# Nanobody substitutions at the surface of SinR

Target, the bacterial HTH-type transcriptional regulator SinR: MVRKSSDSLRTVLAENIKTFRREKGFSQEELAERCGLHRTYIGSVERHERNVTLSTLEVLASTLGVTVPELLTERESPSNNEQMGKLE

Starting nanobody: QLQLVESGGGLVQAGGSMRLSCAASGSFDDYVDGWHRQAPGKQRELVAAIFESFTYYDDSVKGRFTISRDNTKNTVYLQMNSLKVEDTAVYYCARVVFTDISINQYWGQGTQVTVSS

Folding the sequences together gives this model.
Amino acid sequence: MVRKSSDSLRTVLAENIKTFRREKGFSQEELAERCGLHRTYIGSVERHERNVTLSTLEVLASTLGVTVPELLTERESPSNNEQMGKLE
Amino acid sequence: QLQLVESGGGLVQAGGSMRLSCAASGSFDDYVDGWHRQAPGKQRELVAAIFESFTYYDDSVKGRFTISRDNTKNTVYLQMNSLKVEDTAVYYCARVVFTDISINQYWGQGTQVTVSS
């Protein structure tokens, strides 16, 4: 039985934060400012270099207009979502 | 170290109800609990999650499934109502544990839920 490591979950988190930040049109600096965090903190999270606490994740999720479980869950390809939105 | 044990699965007719339980061992300050499912030939998908007072539901189960938690028993539940054949899957509970130095996800062994027409 193989358990998912923190490296794998760190990757999922980083990709999701990046994706949702870009959907809002936020720079890393703008996201950090809205969350009360330093820009280098957001950068390090997105580069898979730092873990976040649950409390920080709650603030990130709220700022990005999503839920904590959504940030922790691997997503489908962004191009599929983008294509779907355009064709409606 | 951390163990998650699912129970409550089995066979049920469409339109019926079933409650899954997931008992966790250990004591943790910061964690997110979830139920995932995997139907034959499909990828595992998140069904519902709970942390503190917040809940999340996949669109396919909203209004039919309810996740809840009893902190005194360290147990998370999934109440499944109005079951459909499409809900047939192995259901896994999962816990994401946050510490100062790590974020780790733990999985139970799974419990089969079979919905017959």
């Amino acid at each position: 039985m193989v358990r998912k490591s923190s490296d794998s979950l760190r990757t999922v988190l980083a990709e999701n934060i990046k994706t949702f930040r870009r959907e809002k049109g936020f720079s890393q600096e703008e996201l950090a400012e809205r969350c009360g965090l330093h820009r280098t903190y957001i950068g390090s999270v997105e580069r898979h270099e730092r873990n976040v606490t649950l409390s920080t994740l709650e603030v990130l999720a709220s700022t990005l207009g999503v839920t904590v479980p959504e940030l922790l869950t691997e997503r489908e390809s962004p191009s599929n979502n983008e294509q779907m939105g355009k064709l409606e | 170290q951390l163990q998650l044990v699912e129970s409550g699965g089995g066979l049920v007719q469409a339109g019926g109800s079933m409650r899954l339980s997931c008992a966790a061992s250990g004591s943790f300050d910061d964690y997110v609990d979830g139920w995932h499912r995997q139907a034959p030939g499909k990828q595992r998908e998140l069904v519902a999650a709970i942390f503190e007072s917040f809940t999340y539901y996949d669109d396919s189960v909203k209004g039919r499934f309810t996740i809840s938690r009893d902190n005194t028993k360290n147990t998370v539940y999934l109440q499944m109502n109005s079951l459909k054949v499409e809900d047939t899957a192995v259901y896994y509970c999962a816990r994401v544990v946050f510490t100062d130095i790590s974020i780790n996800q733990y999985w139970g062994q799974g419990t089969q839920v079979t919905v017959s027409s």

The site on SinR combines hydrophobic helix residues (Leu9, Leu54, Leu57, Val68, Pro69 and Leu72) with polar ones such as Asn51 and Glu58. Numbering is sequential along each chain. All structures and outcomes here are computed, and none rests on a binding measurement. Each mutant is built from and compared with the working design, the best so far, which is initially the starting nanobody.

## CDR3 and CDR1

Problem: What does N104P, in CDR3, do to the design?

Solution: The modelled interaction gets much weaker. The binder's Asn104 only grazes SinR's Ser5, Ser6 and Leu9, yet the mutant has no reliable bound position. Proline lacks a backbone NH and restricts the chain, so it may distort the loop.

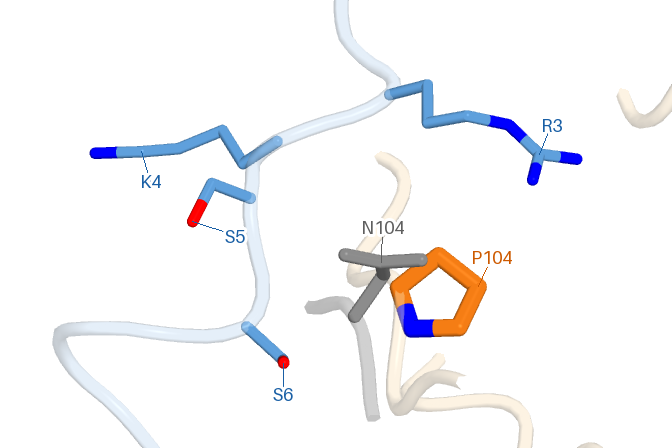
N104P beside SinR's Arg3, Lys4, Ser5 and Ser6, with the old side chain gray, the new one orange and target residues blue. Only one of the repeated predictions is pictured each time, with dashes for its possible hydrogen bonds; some don't hold up in repeat predictions, and the text doesn't count them.

Problem: How does D30E+N104P, which adds a CDR1 substitution, fare?

Solution: It is expected to be a far weaker binder. The binder's Asp30 rests against SinR's Leu54, but the mutant cannot be placed with confidence. Proline alone causes a large loss, so this pair says little about glutamate.

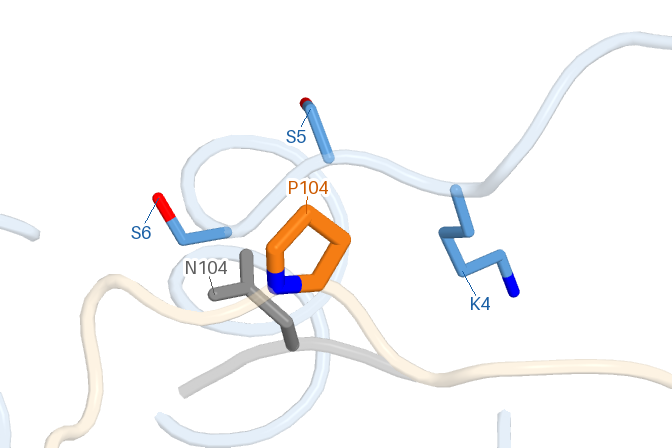
N104P near SinR's Lys4, Ser5 and Ser6, with the mutant laid onto the earlier design's pose.

## CDR2 opposite SinR's Leu54 and Glu58

Problem: What follows from E52M in CDR2?

Solution: The substitution is computed to be favorable and enters the working design. The binder's Glu52 sits close to SinR's Glu58, another negative charge, whereas Met52 lies against SinR's Leu54. Trading repulsion for hydrophobic contact probably explains the gain. Nearby, the binder's Val32 reaches Leu54 and its Phe54 replaces its Phe51 against Glu58, while framework Leu46 leaves SinR's Thr73.

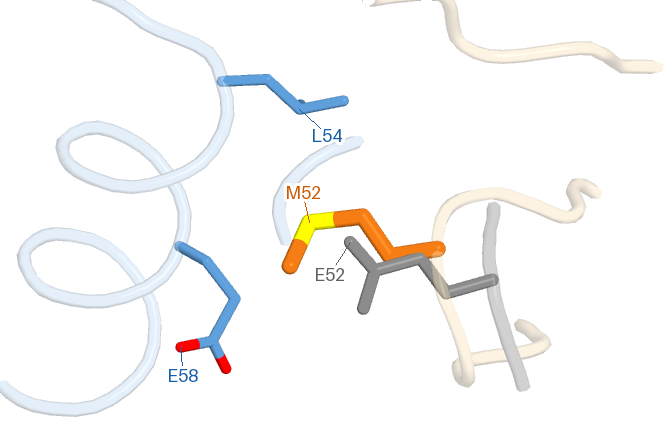
E52M with SinR's Leu54 and Glu58.

Problem: Does F51H, one position earlier, make a difference?

Solution: Predicted binding is about the same, and Phe51 stays. Both rings touch SinR's Val68 and Pro69, and histidine adds contact with Leu54 and a hydrogen bond to Glu58. However, the binder's Val32 and Met52 come off Leu54, and its Leu46 shifts from SinR's Pro69 to Thr73. Gains and losses may cancel.

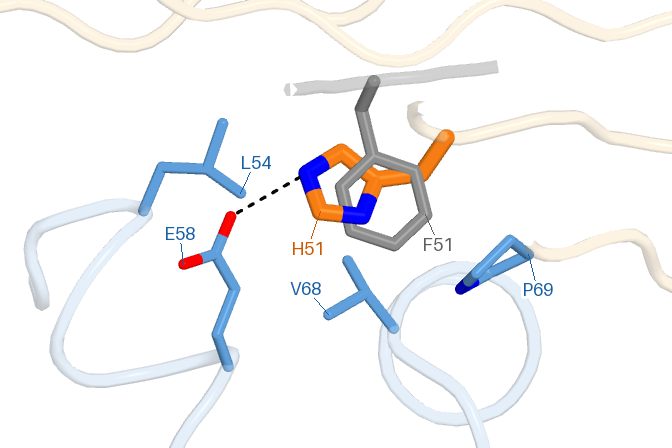
F51H among SinR's Leu54, Glu58, Val68 and Pro69.

## CDR1 and CDR3 around SinR's Leu54

Problem: What is the effect of D30E+D100S, in CDR1 and CDR3?

Solution: The modelled interaction gets stronger, and both substitutions are carried forward. The binder's Glu30, a carbon longer than aspartate, still lies against SinR's Leu54 and now hydrogen-bonds to its backbone. Where the binder's Asp100 only brushes SinR's Asn51, Ser100 bonds to it through the binder backbone. Phe98 in CDR3 also gains contact with SinR's Val52 and Thr53. The credit cannot be divided between the substitutions.

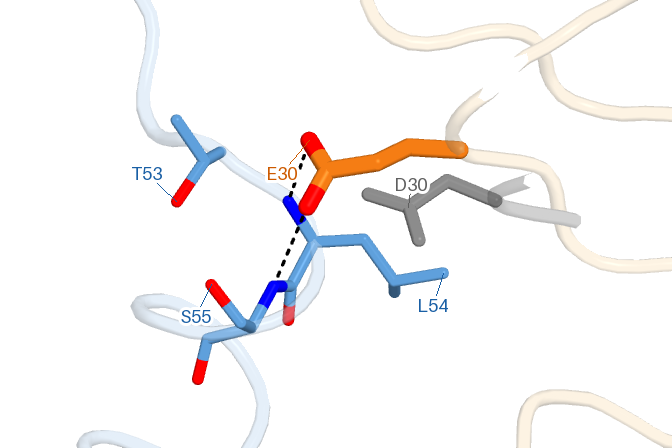
D30E beside SinR's Thr53, Leu54 and Ser55.

Problem: What happens with F98G in CDR3?

Solution: This is computed to be highly unfavorable. The binder's Phe98 nestles among SinR's Val52, Thr53, Leu54, Leu57 and Leu72, and with glycine no dependable complex emerges. Removing the ring presumably uncovers this largely hydrophobic patch and loosens the loop.

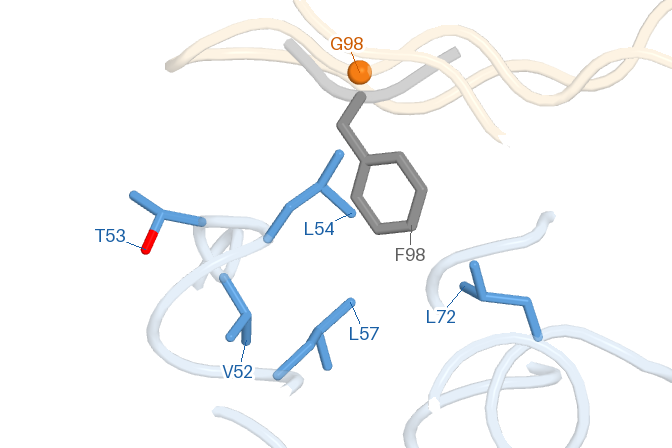
F98G with SinR's Val52, Thr53, Leu54, Leu57 and Leu72.

Problem: How does E30I in CDR1 compare?

Solution: A much weaker binder is expected. The binder's Glu30 both touches SinR's Leu54 and bonds to its backbone, while the mutant's placement is uncertain. An isoleucine side chain cannot accept a hydrogen bond, which may matter more here than being hydrophobic.

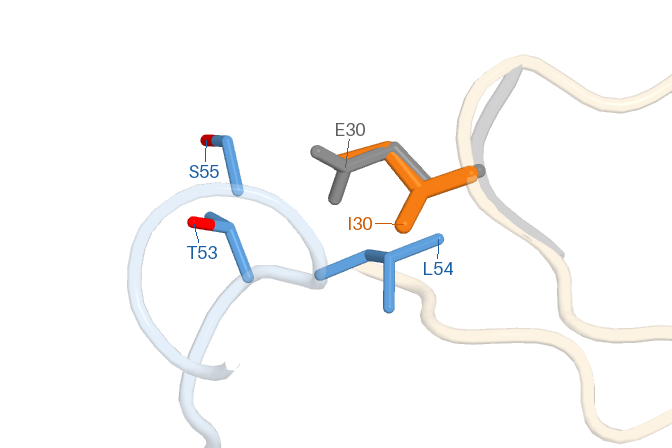
E30I near SinR's Thr53, Leu54 and Ser55, overlaid on the earlier design's pose.

Problem: What comes of V32L+Q105N, in CDR1 and CDR3?

Solution: The modelled interaction gets far weaker. The binder's Val32 sits against SinR's Leu54, whereas Leu32 only skims Val68 and Leu72. The binder's Asn105 keeps contact with SinR's Leu9 but loses the backbone-to-backbone hydrogen bond that Gln105 makes with Asp7. In CDR3, Val96 also leaves SinR's Leu72, and Phe98 leaves Val52 and Thr53. These conservative substitutions seem to unseat their neighbors, though either could be responsible.

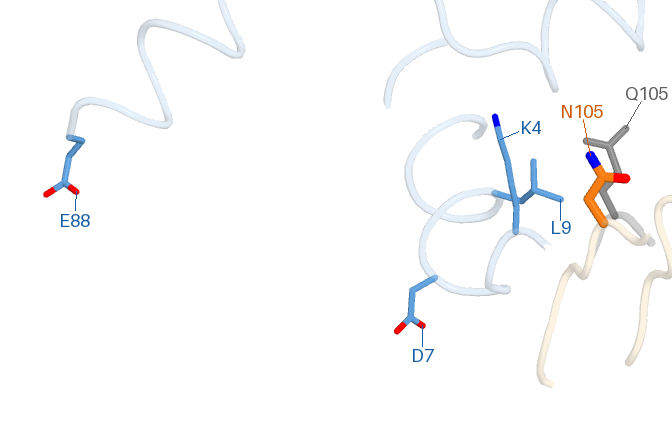
Q105N with SinR's Lys4, Asp7, Leu9 and Glu88.

## The loops facing SinR's Leu9, Asn51 and Pro69

Problem: Where does Y56L+I103N, in CDR2 and CDR3, stand?

Solution: The pair is computed to be very unfavorable. The binder's Tyr56 leans on SinR's Pro69, and its Ile103 touches SinR's Asn51 and pairs backbones with Leu9. The mutant has no trustworthy bound arrangement. Losing the aromatic ring, making position 103 polar, or both could be the cause.

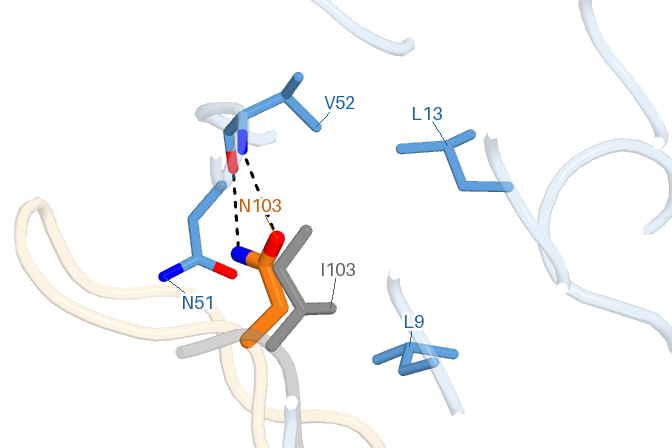
I103N among SinR's Leu9, Leu13, Asn51 and Val52.

Problem: What does F98L do in CDR3?

Solution: The mutant is expected to be a far weaker binder. Leucine is still hydrophobic, yet it yields no convincing fit on the patch that Phe98 covers, around SinR's Leu54, Leu57 and Leu72. Together with the glycine result, this suggests that the ring's size and flat shape matter.

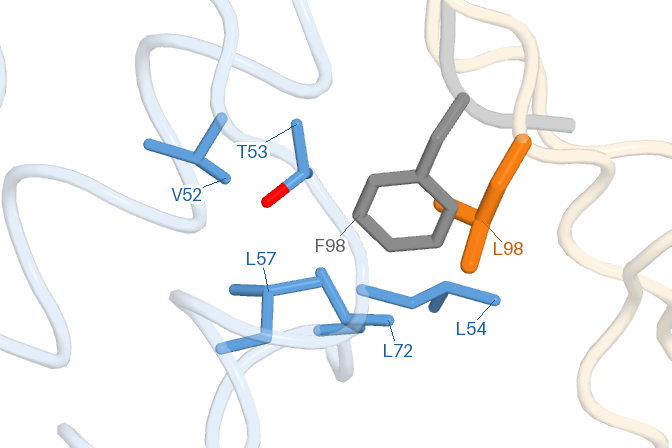
F98L with SinR's Val52, Thr53, Leu54, Leu57 and Leu72.

Problem: How does the design respond to V32Y+V96G, in CDR1 and CDR3?

Solution: Its modelled interaction gets much weaker. The binder's Val32 meets SinR's Leu54, and its Val96 meets Leu9 and Leu72, but the mutant cannot be positioned reliably. Tyrosine may crowd the interface and glycine may leave a hole, effects that this mutant cannot separate.

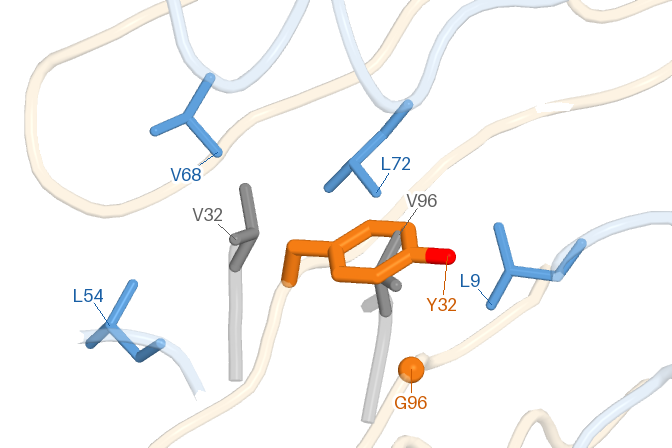
V32Y+V96G with SinR's Leu9, Leu54, Val68 and Leu72.

Problem: What about Y56R+I101Y, in CDR2 and CDR3?

Solution: This combination is computed to be strongly unfavorable. The binder's Tyr56 contacts SinR's Pro69, and the backbone of its Ile101 bonds to SinR's Asn51. The mutant's contacts are too uncertain to read. Charged arginine may suit the proline ring poorly, or the bulk of Tyr101 may displace CDR3.

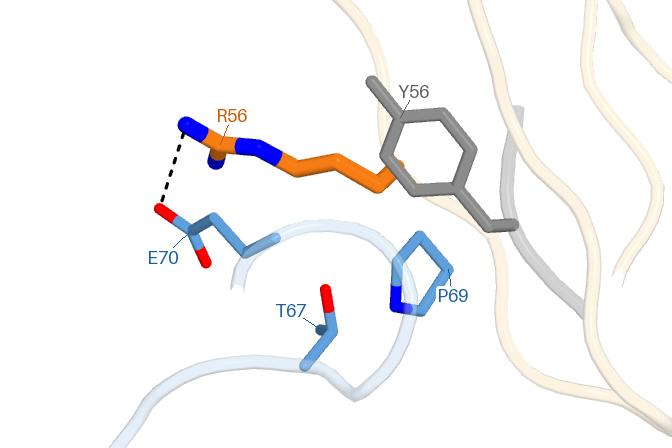
Y56R beside SinR's Thr67, Pro69 and Glu70.

Problem: What does Y56M do on its own?

Solution: It is expected to give a weaker binder. The binder's Met56 keeps the contact with SinR's Pro69 and adds Thr67, so the contacts alone do not explain the loss. A flat aromatic ring may simply fit against proline better than a flexible chain does.

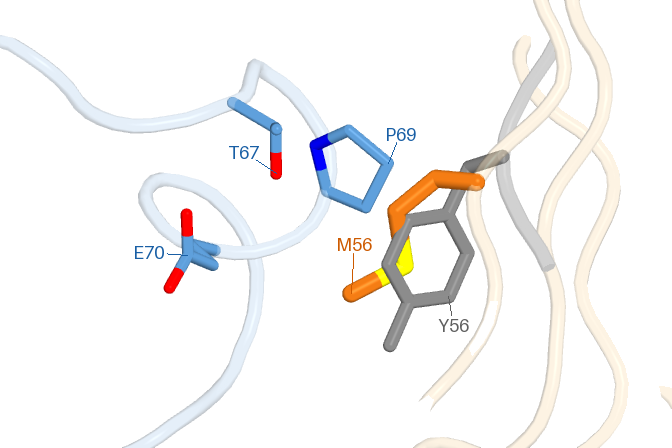
Y56M beside SinR's Thr67, Pro69 and Glu70.

Problem: How does I101K+Q105H, within CDR3, turn out?

Solution: The modelled interaction gets far weaker. The binder's Ile101 and Gln105 hydrogen-bond through their backbones to SinR's Asn51 and Asp7 respectively, and Gln105 also touches SinR's Leu9. The mutant finds no well-defined position. Either new side chain might alter the loop shape that those bonds require.

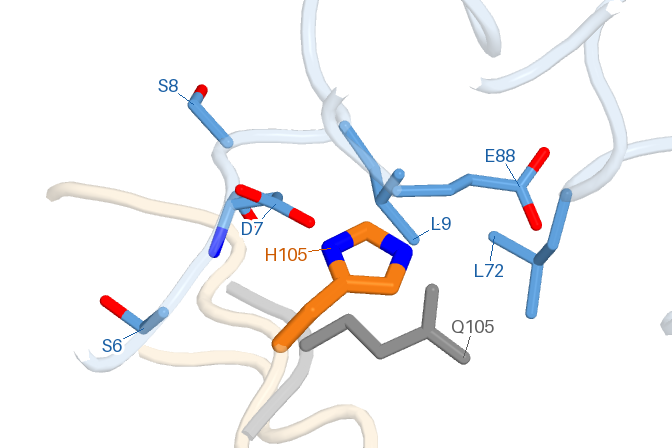
Q105H near SinR's Ser6, Asp7, Ser8 and Leu9, superimposed on the earlier design's pose.

## CDR2 and CDR1 from SinR's Leu54 to Pro69

Problem: What results from F51W in CDR2?

Solution: Predicted binding is essentially unchanged, so the working design keeps Phe51. Tryptophan stays on SinR's Val68 and Pro69, exchanges Leu54 for Thr67, and hydrogen-bonds to Glu58. As with histidine, a bond from this ring to Glu58 brings no net gain.

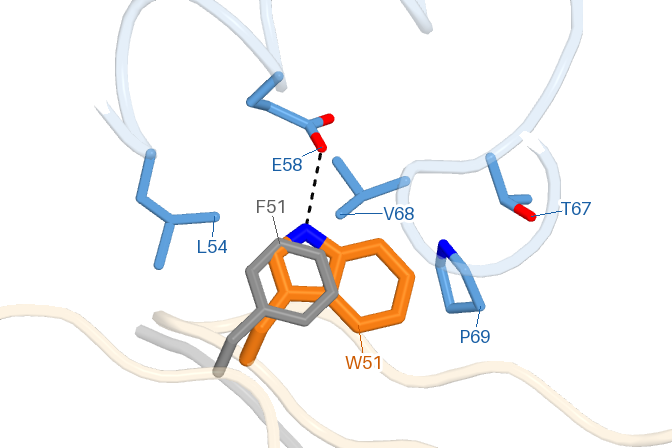
F51W among SinR's Leu54, Glu58, Thr67, Val68 and Pro69.

Problem: How does E30M fare in CDR1?

Solution: It is computed to be highly unfavorable. Methionine has the reach of Glu30 but lacks the carboxylate that bonds to the backbone of SinR's Leu54, and no reliable complex results. Since branched and unbranched hydrophobic residues both fare badly, the polar tip is probably what counts.

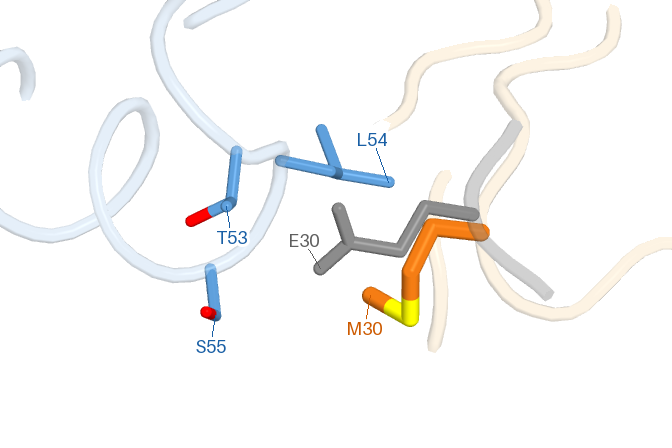
E30M near SinR's Thr53, Leu54 and Ser55, overlaid on the earlier design's pose.

Problem: What is the effect of F51G in CDR2?

Solution: The mutant is expected to be a stronger binder and becomes the working design. The binder's Phe51 lies against SinR's Leu54, Val68 and Pro69, while Gly51 merely grazes Glu58. However, Glu58 now receives hydrogen bonds from the backbones of the binder's Met52 and Ser53 and from the Ser53 side chain. Glycine probably gives CDR2 the room or flexibility to close around it, outweighing the contact that the binder's Phe98 loses with SinR's Thr53 and Leu72.

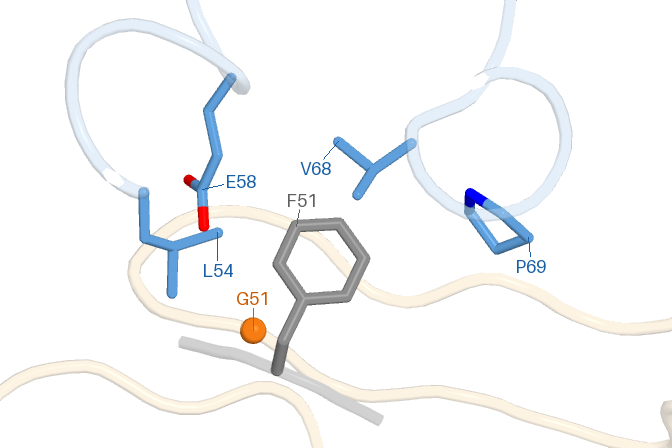
F51G with SinR's Leu54, Glu58, Val68 and Pro69.

Problem: What does A49Y, at the start of CDR2, bring?

Solution: The modelled interaction gets much weaker. The binder's Tyr49 presses on SinR's Pro69, which Ala49 scarcely reaches. Meanwhile the binder's Glu30 loses a hydrogen bond to the backbone of SinR's Ser55, and its Ser53 loses the backbone bond to SinR's Glu58. The larger side chain may push the binder out of alignment.

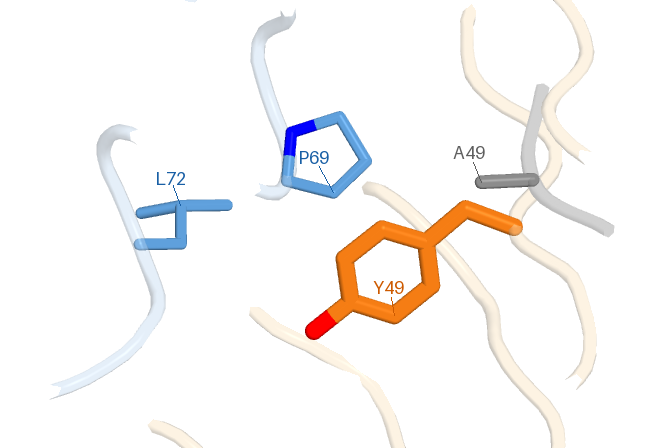
A49Y beside SinR's Pro69 and Leu72.

## The whole interface

The best design of the series carries D30E+F51G+E52M+D100S: QLQLVESGGGLVQAGGSMRLSCAASGSFDEYVDGWHRQAPGKQRELVAAIGMSFTYYDDSVKGRFTISRDNTKNTVYLQMNSLKVEDTAVYYCARVVFTSISINQYWGQGTQVTVSS

It is expected to be a far stronger binder than the starting nanobody, and its interface is predicted with confidence.

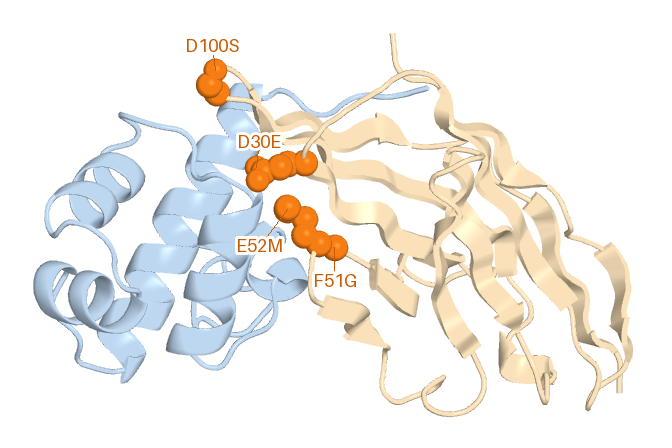
The whole final complex, with SinR pale blue, the binder pale orange and the side chains that differ from the start as orange spheres.

The predictions favor a binder that covers SinR's hydrophobic surface and hydrogen-bonds around it. Phenylalanine at binder position 98 rests on SinR's Leu54 and Leu57, and neither leucine nor glycine replaces it. The binder's Val32 and Met52 also meet Leu54, while its Leu46, Phe54 and Tyr56 gather around SinR's Pro69, with tyrosine preferred to methionine at 56.

For polar contacts, the predictions favor glutamate at binder position 30, which reaches the backbone of SinR's Leu54 and Ser55. They also favor glycine at 51 and uncharged methionine at 52, in a CDR2 whose backbone and Ser53 side chain bond to SinR's Glu58. In CDR3, Ser100 and Ile103 meet SinR's Asn51, and Asn104 bonds to the backbone of SinR's Ser6.

They disfavor a negative charge at binder position 52, hydrophobic residues at 30, a bulky ring at 49 and proline at 104. Substitutions at 32, 96, 101, 103 and 105 appear only in unfavorable pairs, so the predictions support keeping those residues without showing which of them matter most.